A nanobody against a 3D domain-containing protein from Verrucomicrobiota

The starting design was a 119-residue nanobody modelled against strands and loops of a 3D domain-containing protein from Verrucomicrobiota. All structures and binding changes described here were computed, not measured.

Target sequence: MKLRVARLVTCATLSILFVGCAGRSLPEYEDPLPRSQFMVVRTTAYTHTESDHRPYRNSSAAGTTLDSGPVRSAAADWARWPAGTIFLILATGRLYQVDDYGWALSGRNTIDLYCPSSAEMNDWGVRRVTIQILKWGDPWKSYRILRPRREYAHVRRMLDEIHNFY

Starting design: QVQLQESGGGLVQAGGSLRLSCAASGSTFRIYVMGWYRQAPGKLRELVAAITNKGFAYYADSVKGRFTISRDNAKNTVYLQMNSLKAEDTAVYYCNAPVSPEDETGNYWGQGTQVTVSS

Co-folded model of the target and the binder:
Amino acid sequence: MKLRVARLVTCATLSILFVGCAGRSLPEYEDPLPRSQFMVVRTTAYTHTESDHRPYRNSSAAGTTLDSGPVRSAAADWARWPAGTIFLILATGRLYQVDDYGWALSGRNTIDLYCPSSAEMNDWGVRRVTIQILKWGDPWKSYRILRPRREYAHVRRMLDEIHNFY
Amino acid sequence: QVQLQESGGGLVQAGGSLRLSCAASGSTFRIYVMGWYRQAPGKLRELVAAITNKGFAYYADSVKGRFTISRDNAKNTVYLQMNSLKAEDTAVYYCNAPVSPEDETGNYWGQGTQVTVSS
Repeated sequence: MKLRVARLVTCATLSILFVGCAGRSLPEYEDPLPRSQFMVVRTTAYTHTESDHRPYRNSSAAGTTLDSGPVRSAAADWARWPAGTIFLILATGRLYQVDDYGWALSGRNTIDLYCPSSAEMNDWGVRRVTIQILKWGDPWKSYRILRPRREYAHVRRMLDEIHNFY
Repeated sequence: QVQLQESGGGLVQAGGSLRLSCAASGSTFRIYVMGWYRQAPGKLRELVAAITNKGFAYYADSVKGRFTISRDNAKNTVYLQMNSLKAEDTAVYYCNAPVSPEDETGNYWGQGTQVTVSS
């Protein structure tokens, strides 16, 4: 399970002895989007920084995994898009499955899209797209996966939201 | 409006094969994905397979390796080849074609076709 950790700015106290540390605050909470089969969502992109630990199936076939992968990974707040959610991006025709989460995504209406290369990731940037939900994931399966990691604030926020939403 | 016509269901022995077809007609040019759902008595309808207009396919874990979805864009027809059928595949199979909100509000379903797998 990968965490996207936001860098924190040191929050200085005015006493030299007590120079404040940057608090790792959660991202600003956004109200959830209304559930719909079609949603306009903010998307970002990520790739695996260690190429040796890239997709275990096929990371080196020239273009095969990149061009013909049937369903790619995505990361999201699991209270909003539970793990196992399958969606289509209308503009590209590509299918994604939500199978990850991260600090920067907690409480946000952002979906982070796996890209097999840095070039594709950089070309994607940040953009809003229309997605079509094919299958909603199971929020209680997501809860069971998250519960052992409840010492992390972003995980607790998702656990609380799952209880409130479902 | 979109109309969906399913065909190809029936009774088959376990281990056998069936091929379902779903033909779409009407205002079909904004259908980005077509899929097959199934519903057994007393169970919720579940997504079995889907294929996008770009050819990317999804399969439920319970059918991977046994079922193949394909699409003939010229005929606006999607096919589900079902091999190595099991008793638990017994269900009514529905074709589905959701339509983008920009074009029209709708989520179109076929009438359903029964698949019965006997042991």

Numbering runs sequentially along each chain, not by an antibody scheme. In CDR1, Y32 rested on target L90, and V33 on target L88 and L134. Framework L47 also met target L134, whose backbone hydrogen-bonded to binder Y37. In CDR2, T52, K54 and F56 covered target G93 to L95, while Y58 lay against target V71 and I86. CDR3 reached target Q37, F38 and Q132. Each step modified the best design so far, called the reference, and was compared with it.

Step 1 made the replacements A50N and P101D. Binder A50 had grazed target L134, and P101 had rested on target F38. After these replacements, the binder was predicted to bind far more loosely. The pose changed, with N50 hydrogen-bonding to target Q132 and D101 finding no lasting partner. Putting polar groups beside hydrophobic surface may have been costly at either site.

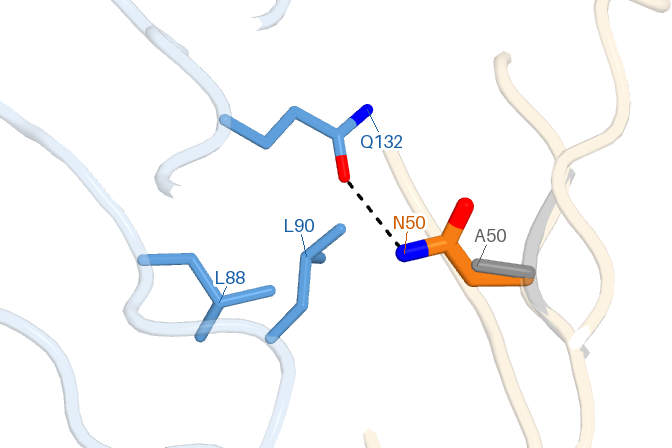
A50N near target L88, L90 and Q132, with the old binder laid onto the new pose, the old side chain gray, the new orange and target residues blue. These views use one predicted model apiece and draw its polar contacts as dashes; some don't hold up in repeat predictions, and the text doesn't count them.

Step 2 combined K54H, Y58Q and S100T. K54 had touched target G93, Y58 had covered target V71 and I86, and S100 had brushed target F38 and L90. The set seemed to hurt predicted binding badly. The variant could not be placed reliably, so loss of the aromatic ring at binder position 58 was only a possible cause.

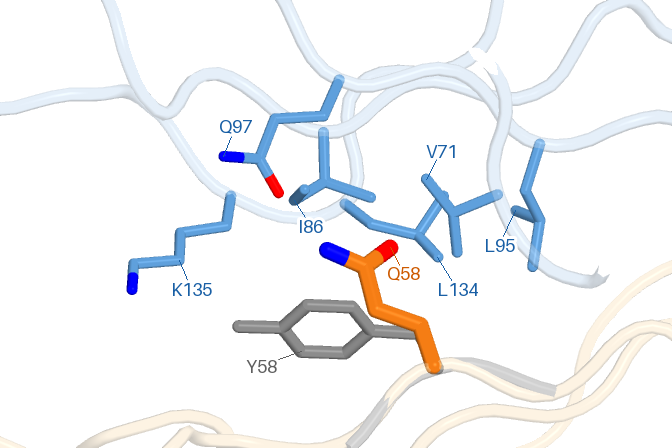
Y58Q, laid onto the earlier pose, near target V71, I86 and L134.

Step 3 paired K54I, beside target G93, with F56H, where the phenyl ring had spanned target G93, R94 and L95. Adding both was expected to leave binding about the same, and neither was kept. I54 still touched target G93, H56 turned toward target P70, and binder P101 picked up target L90. The new contacts may have offset those lost.

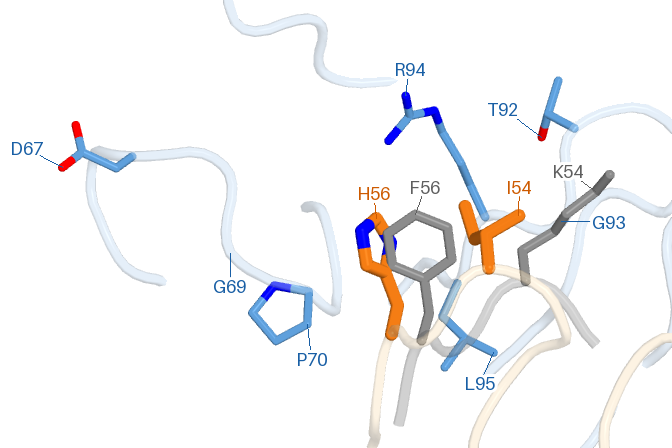
F56H and K54I near target P70, G93, R94 and L95.

Step 4 introduced Y32N and Y58V, replacing the tyrosines on target L90 and on target V71 and I86. The result was predicted to be a much poorer binder than the reference. No dependable pose emerged to show which missing ring mattered.

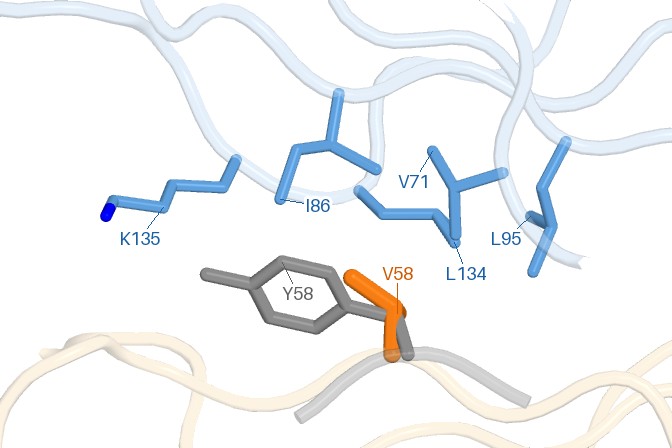
Y58V near target V71, I86 and L134.

Step 5 joined Y32N to K54I and F56H, at positions that had touched target L90 and G93 to L95. These changes left predicted affinity about level, and the reference stood. N32 only skimmed target L88 and L90, while I54 and H56 sat as in step 3. Y32 thus appeared dispensable in this setting, which made Y58V the likelier culprit in step 4.

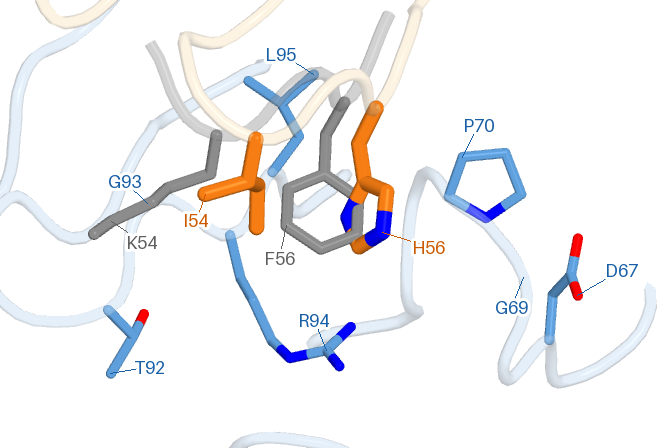
F56H and K54I beside target P70 and T92 to L95.

Step 6 tried F56Y and Y58I, where the old rings had covered target G93 to L95, V71 and I86. The prediction was a large loss. Y56 moved to target P70, and I58 met target I86 and L134 but left V71. Since histidine had made a similar move at position 56 without apparent cost, suspicion fell more on Y58I: a branched aliphatic group may not replace a broad ring.

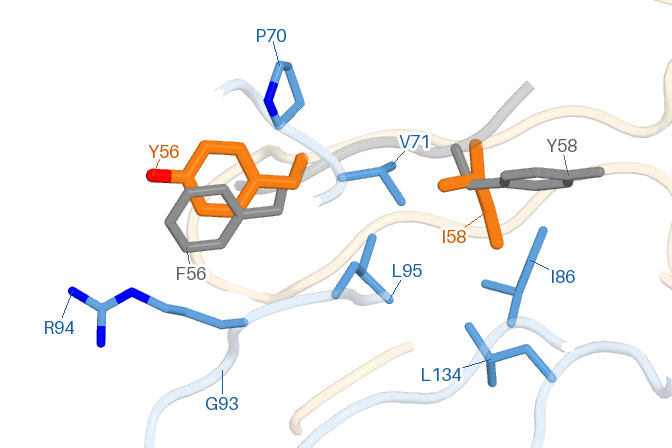
F56Y and Y58I near target P70, V71, I86 and L95.

Step 7 brought P98W and S100R into CDR3. P98 had leaned on target Q132, with S100 at the edge of target F38 and L90. Afterward, the binder was predicted to bind more loosely. W98 spread over target Q37, F38 and Q132, and R100 bonded to the backbone of target L90. However, the hydrogen bonds from binder Y37 to target L134 and binder N107 to target Q37 disappeared, suggesting that the added bulk displaced existing anchors.

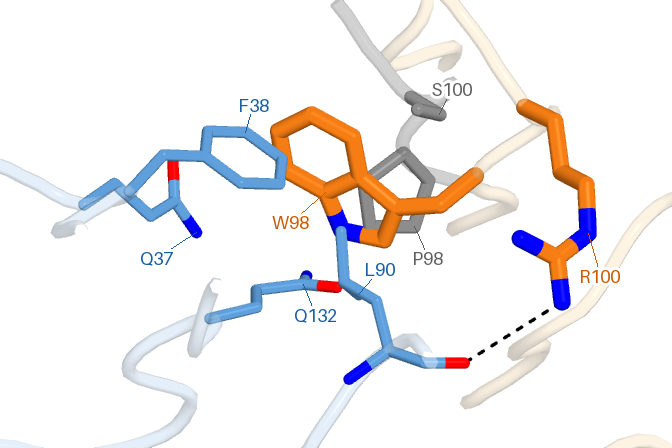
P98W and S100R near target Q37, F38, L90 and Q132, with the old binder laid onto the new pose.

Step 8 made A57I and N107D. A57 had lightly touched target P70, V71 and L95, and N107 had hydrogen-bonded to target Q37. The pair seemed to help predicted binding and entered the reference. I57 remained at the fringe of the same residues, and D107 only grazed target Q37, so the contacts did not explain the gain.

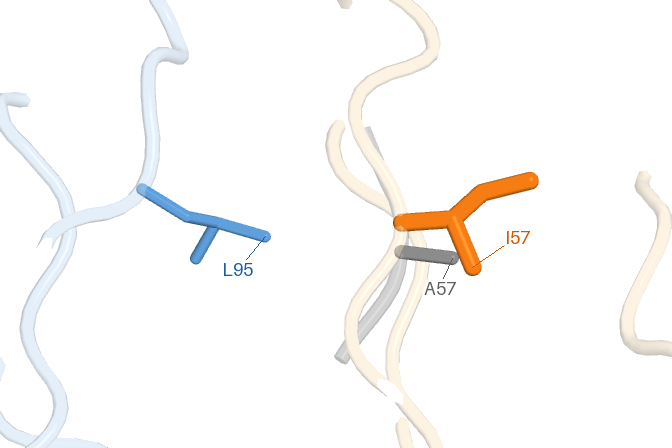
A57I near target L95.

Step 9 combined N53Y and G106E. N53 had skimmed target G93, while G106 had no regular partner. Adding them was expected to tighten binding, and both were carried forward. Y53 lay against target G93 and hydrogen-bonded to the backbone of target L90 and A91, whereas E106 stayed unengaged. Tyrosine was the more plausible contributor, though never tested alone: its ring can lie close over a glycine while its hydroxyl reaches exposed peptide groups.

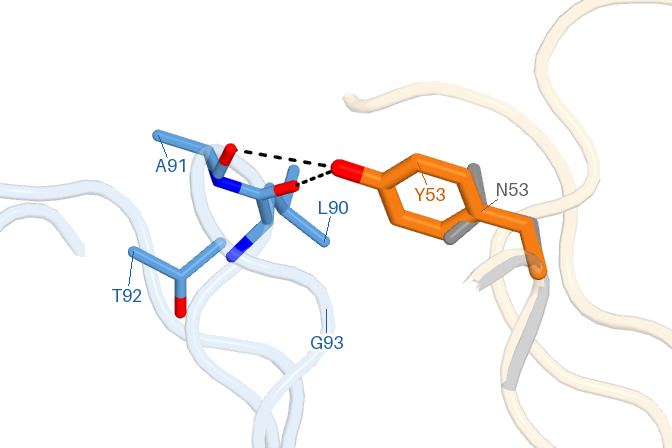
N53Y beside target L90, A91, T92 and G93.

Step 10 introduced I57S, Y58E and V99Y. I57 had bordered target P70, V71 and L95, Y58 had rested on target V71 and I86, and V99 had brushed target F38. This variant was modelled as a far poorer binder than the reference. Its placement was uncertain, but a carboxylate facing valine and isoleucine would be costly to strip of water.

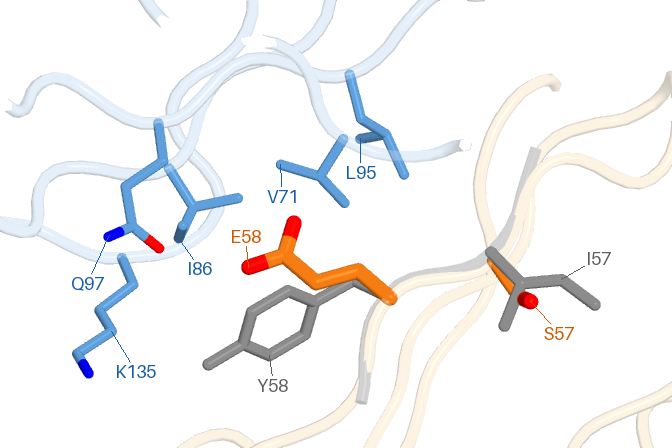
Y58E and I57S, laid onto the earlier pose, near target V71, I86 and L95.

Step 11 paired Y32V with T52I. Y32 had covered target L90, while T52 had nestled among target L88, G93 and L95, bonding to the glycine's backbone. The changes sharply decreased predicted affinity, and no trustworthy pose remained. Isoleucine is larger than threonine and lacks its hydroxyl, so it may have fitted poorly, although its effect could not be separated from that of Y32V.

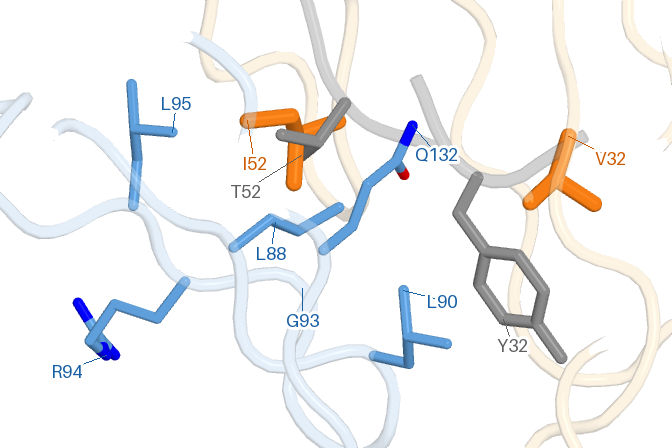
T52I and Y32V near target L88, L90, G93 and L95.

Step 12 made F56H, P98G and T105P. F56 had spanned target G93 to L95, P98 by now lay on target Q37 and F38, and T105 had no stable contact. The prediction was a gain, and all three joined the reference. H56 held target R94 and L95, G98 merely brushed target Q132, and P105 settled on target F38 and L90 as binder P101 left F38. Binder Y53 added a hydrogen bond to the backbone of target G93. The new proline's nonpolar ring plausibly suited its hydrophobic partners, but no single replacement could be credited.

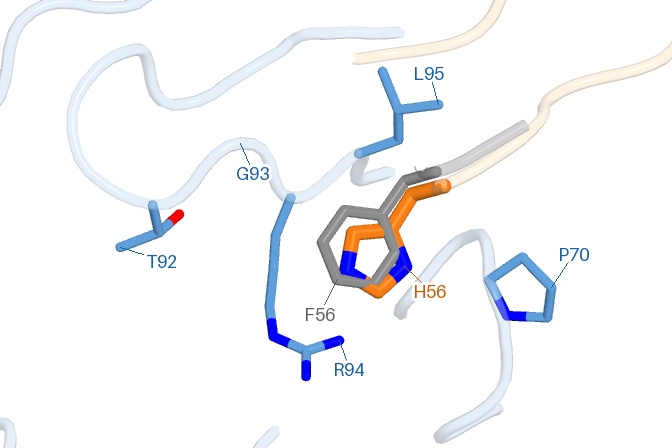
F56H near target P70, G93, R94 and L95.

Step 13 tried Y53V, H56I and I57L. Y53 had bonded to the backbone of target L90, A91 and G93, H56 had lain on target R94 and L95, and I57 had bordered target P70, V71 and L95. With these replacements, the binder was expected to bind much more loosely. V53 lost steady contact and binder T52 stopped pressing on target G93. I56 added target P70, L57 stayed peripheral, and binder K54 bonded to the backbone of target T92. Those additions probably could not make up for the tyrosine's hydrogen bonds.

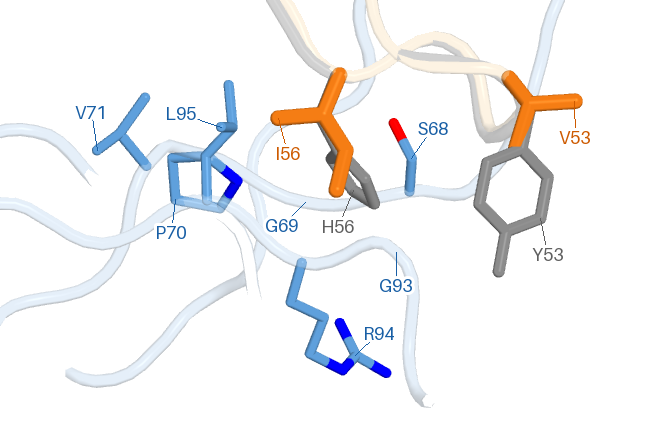
H56I and Y53V near target P70 and G93 to L95, with the old binder laid onto the new pose.

Step 14 combined Y32G, opposite target L90, with Y58W, opposite target V71 and I86. The pair seemed to hurt predicted binding severely. W58 kept both partners and reached target K135, and binder K54 bonded to the backbone of target T92, but G32 made no lasting contact. Binder T52 left target L88, and Y53 lost its bonds to target L90 and A91. Either the cavity or the larger ring may have unsettled CDR2.

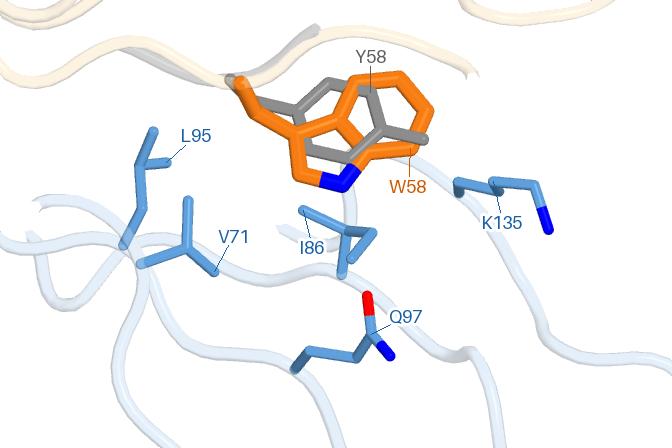
Y58W near target V71, I86 and K135.

Step 15 introduced Y32S and D107P. Y32 had rested on target L90, and D107 in this reference hydrogen-bonded to target Q37. Adding them was expected to make binding much weaker. S32 only grazed target L88, L90 and Q132, P107 touched target Q37 without a hydrogen bond, and binder Y53 lost its bond to target G93. Because Y32N had been tolerated earlier, the missing hydrogen bonds may have mattered as much as the missing ring.

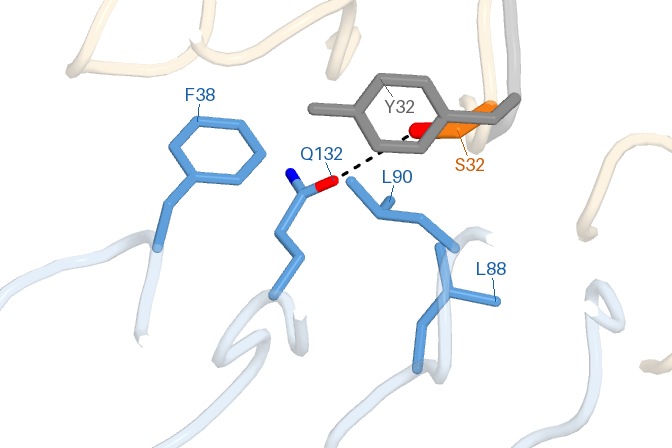
Y32S near target F38, L88, L90 and Q132.

The best design was that of step 12, carrying N53Y, F56H, A57I, P98G, T105P, G106E and N107D. It was predicted to bind far better than the start, with a confidently modelled interface.

Final design: QVQLQESGGGLVQAGGSLRLSCAASGSTFRIYVMGWYRQAPGKLRELVAAITYKGHIYYADSVKGRFTISRDNAKNTVYLQMNSLKAEDTAVYYCNAGVSPEDEPEDYWGQGTQVTVSS

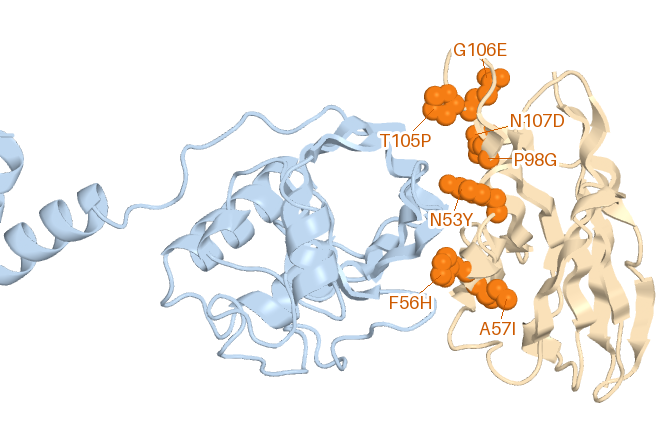
The final complex, with the target pale blue, the binder pale orange and side chains that differ from the start as orange spheres.

The predictions favored a binder that covered the target's exposed hydrophobic side chains while hydrogen-bonding to nearby backbone. At the target's L90 to G93 loop, that meant a small hydroxyl-bearing T52 and a long aromatic Y53. Over target V71 and I86 it meant Y58, whose every replacement accompanied a large predicted loss, though always alongside other changes. Binder V33, Y37 and L47 surrounded target L134 but were never varied. In CDR3, the favored arrangement put a compact nonpolar P105 on target F38 and L90, and a hydrogen-bonding residue at 107 beside target Q37.

Binder position 54 tolerated isoleucine, and 56 accepted phenylalanine or histidine. Y32 on target L90 looked safer kept, although asparagine passed once. With the caution that replacements came in groups, the predictions disfavored acidic side chains facing hydrophobic patches, added bulk at binder 98 and 100, and aliphatic substitutes for the hydrogen-bonding residues at 52 and 53.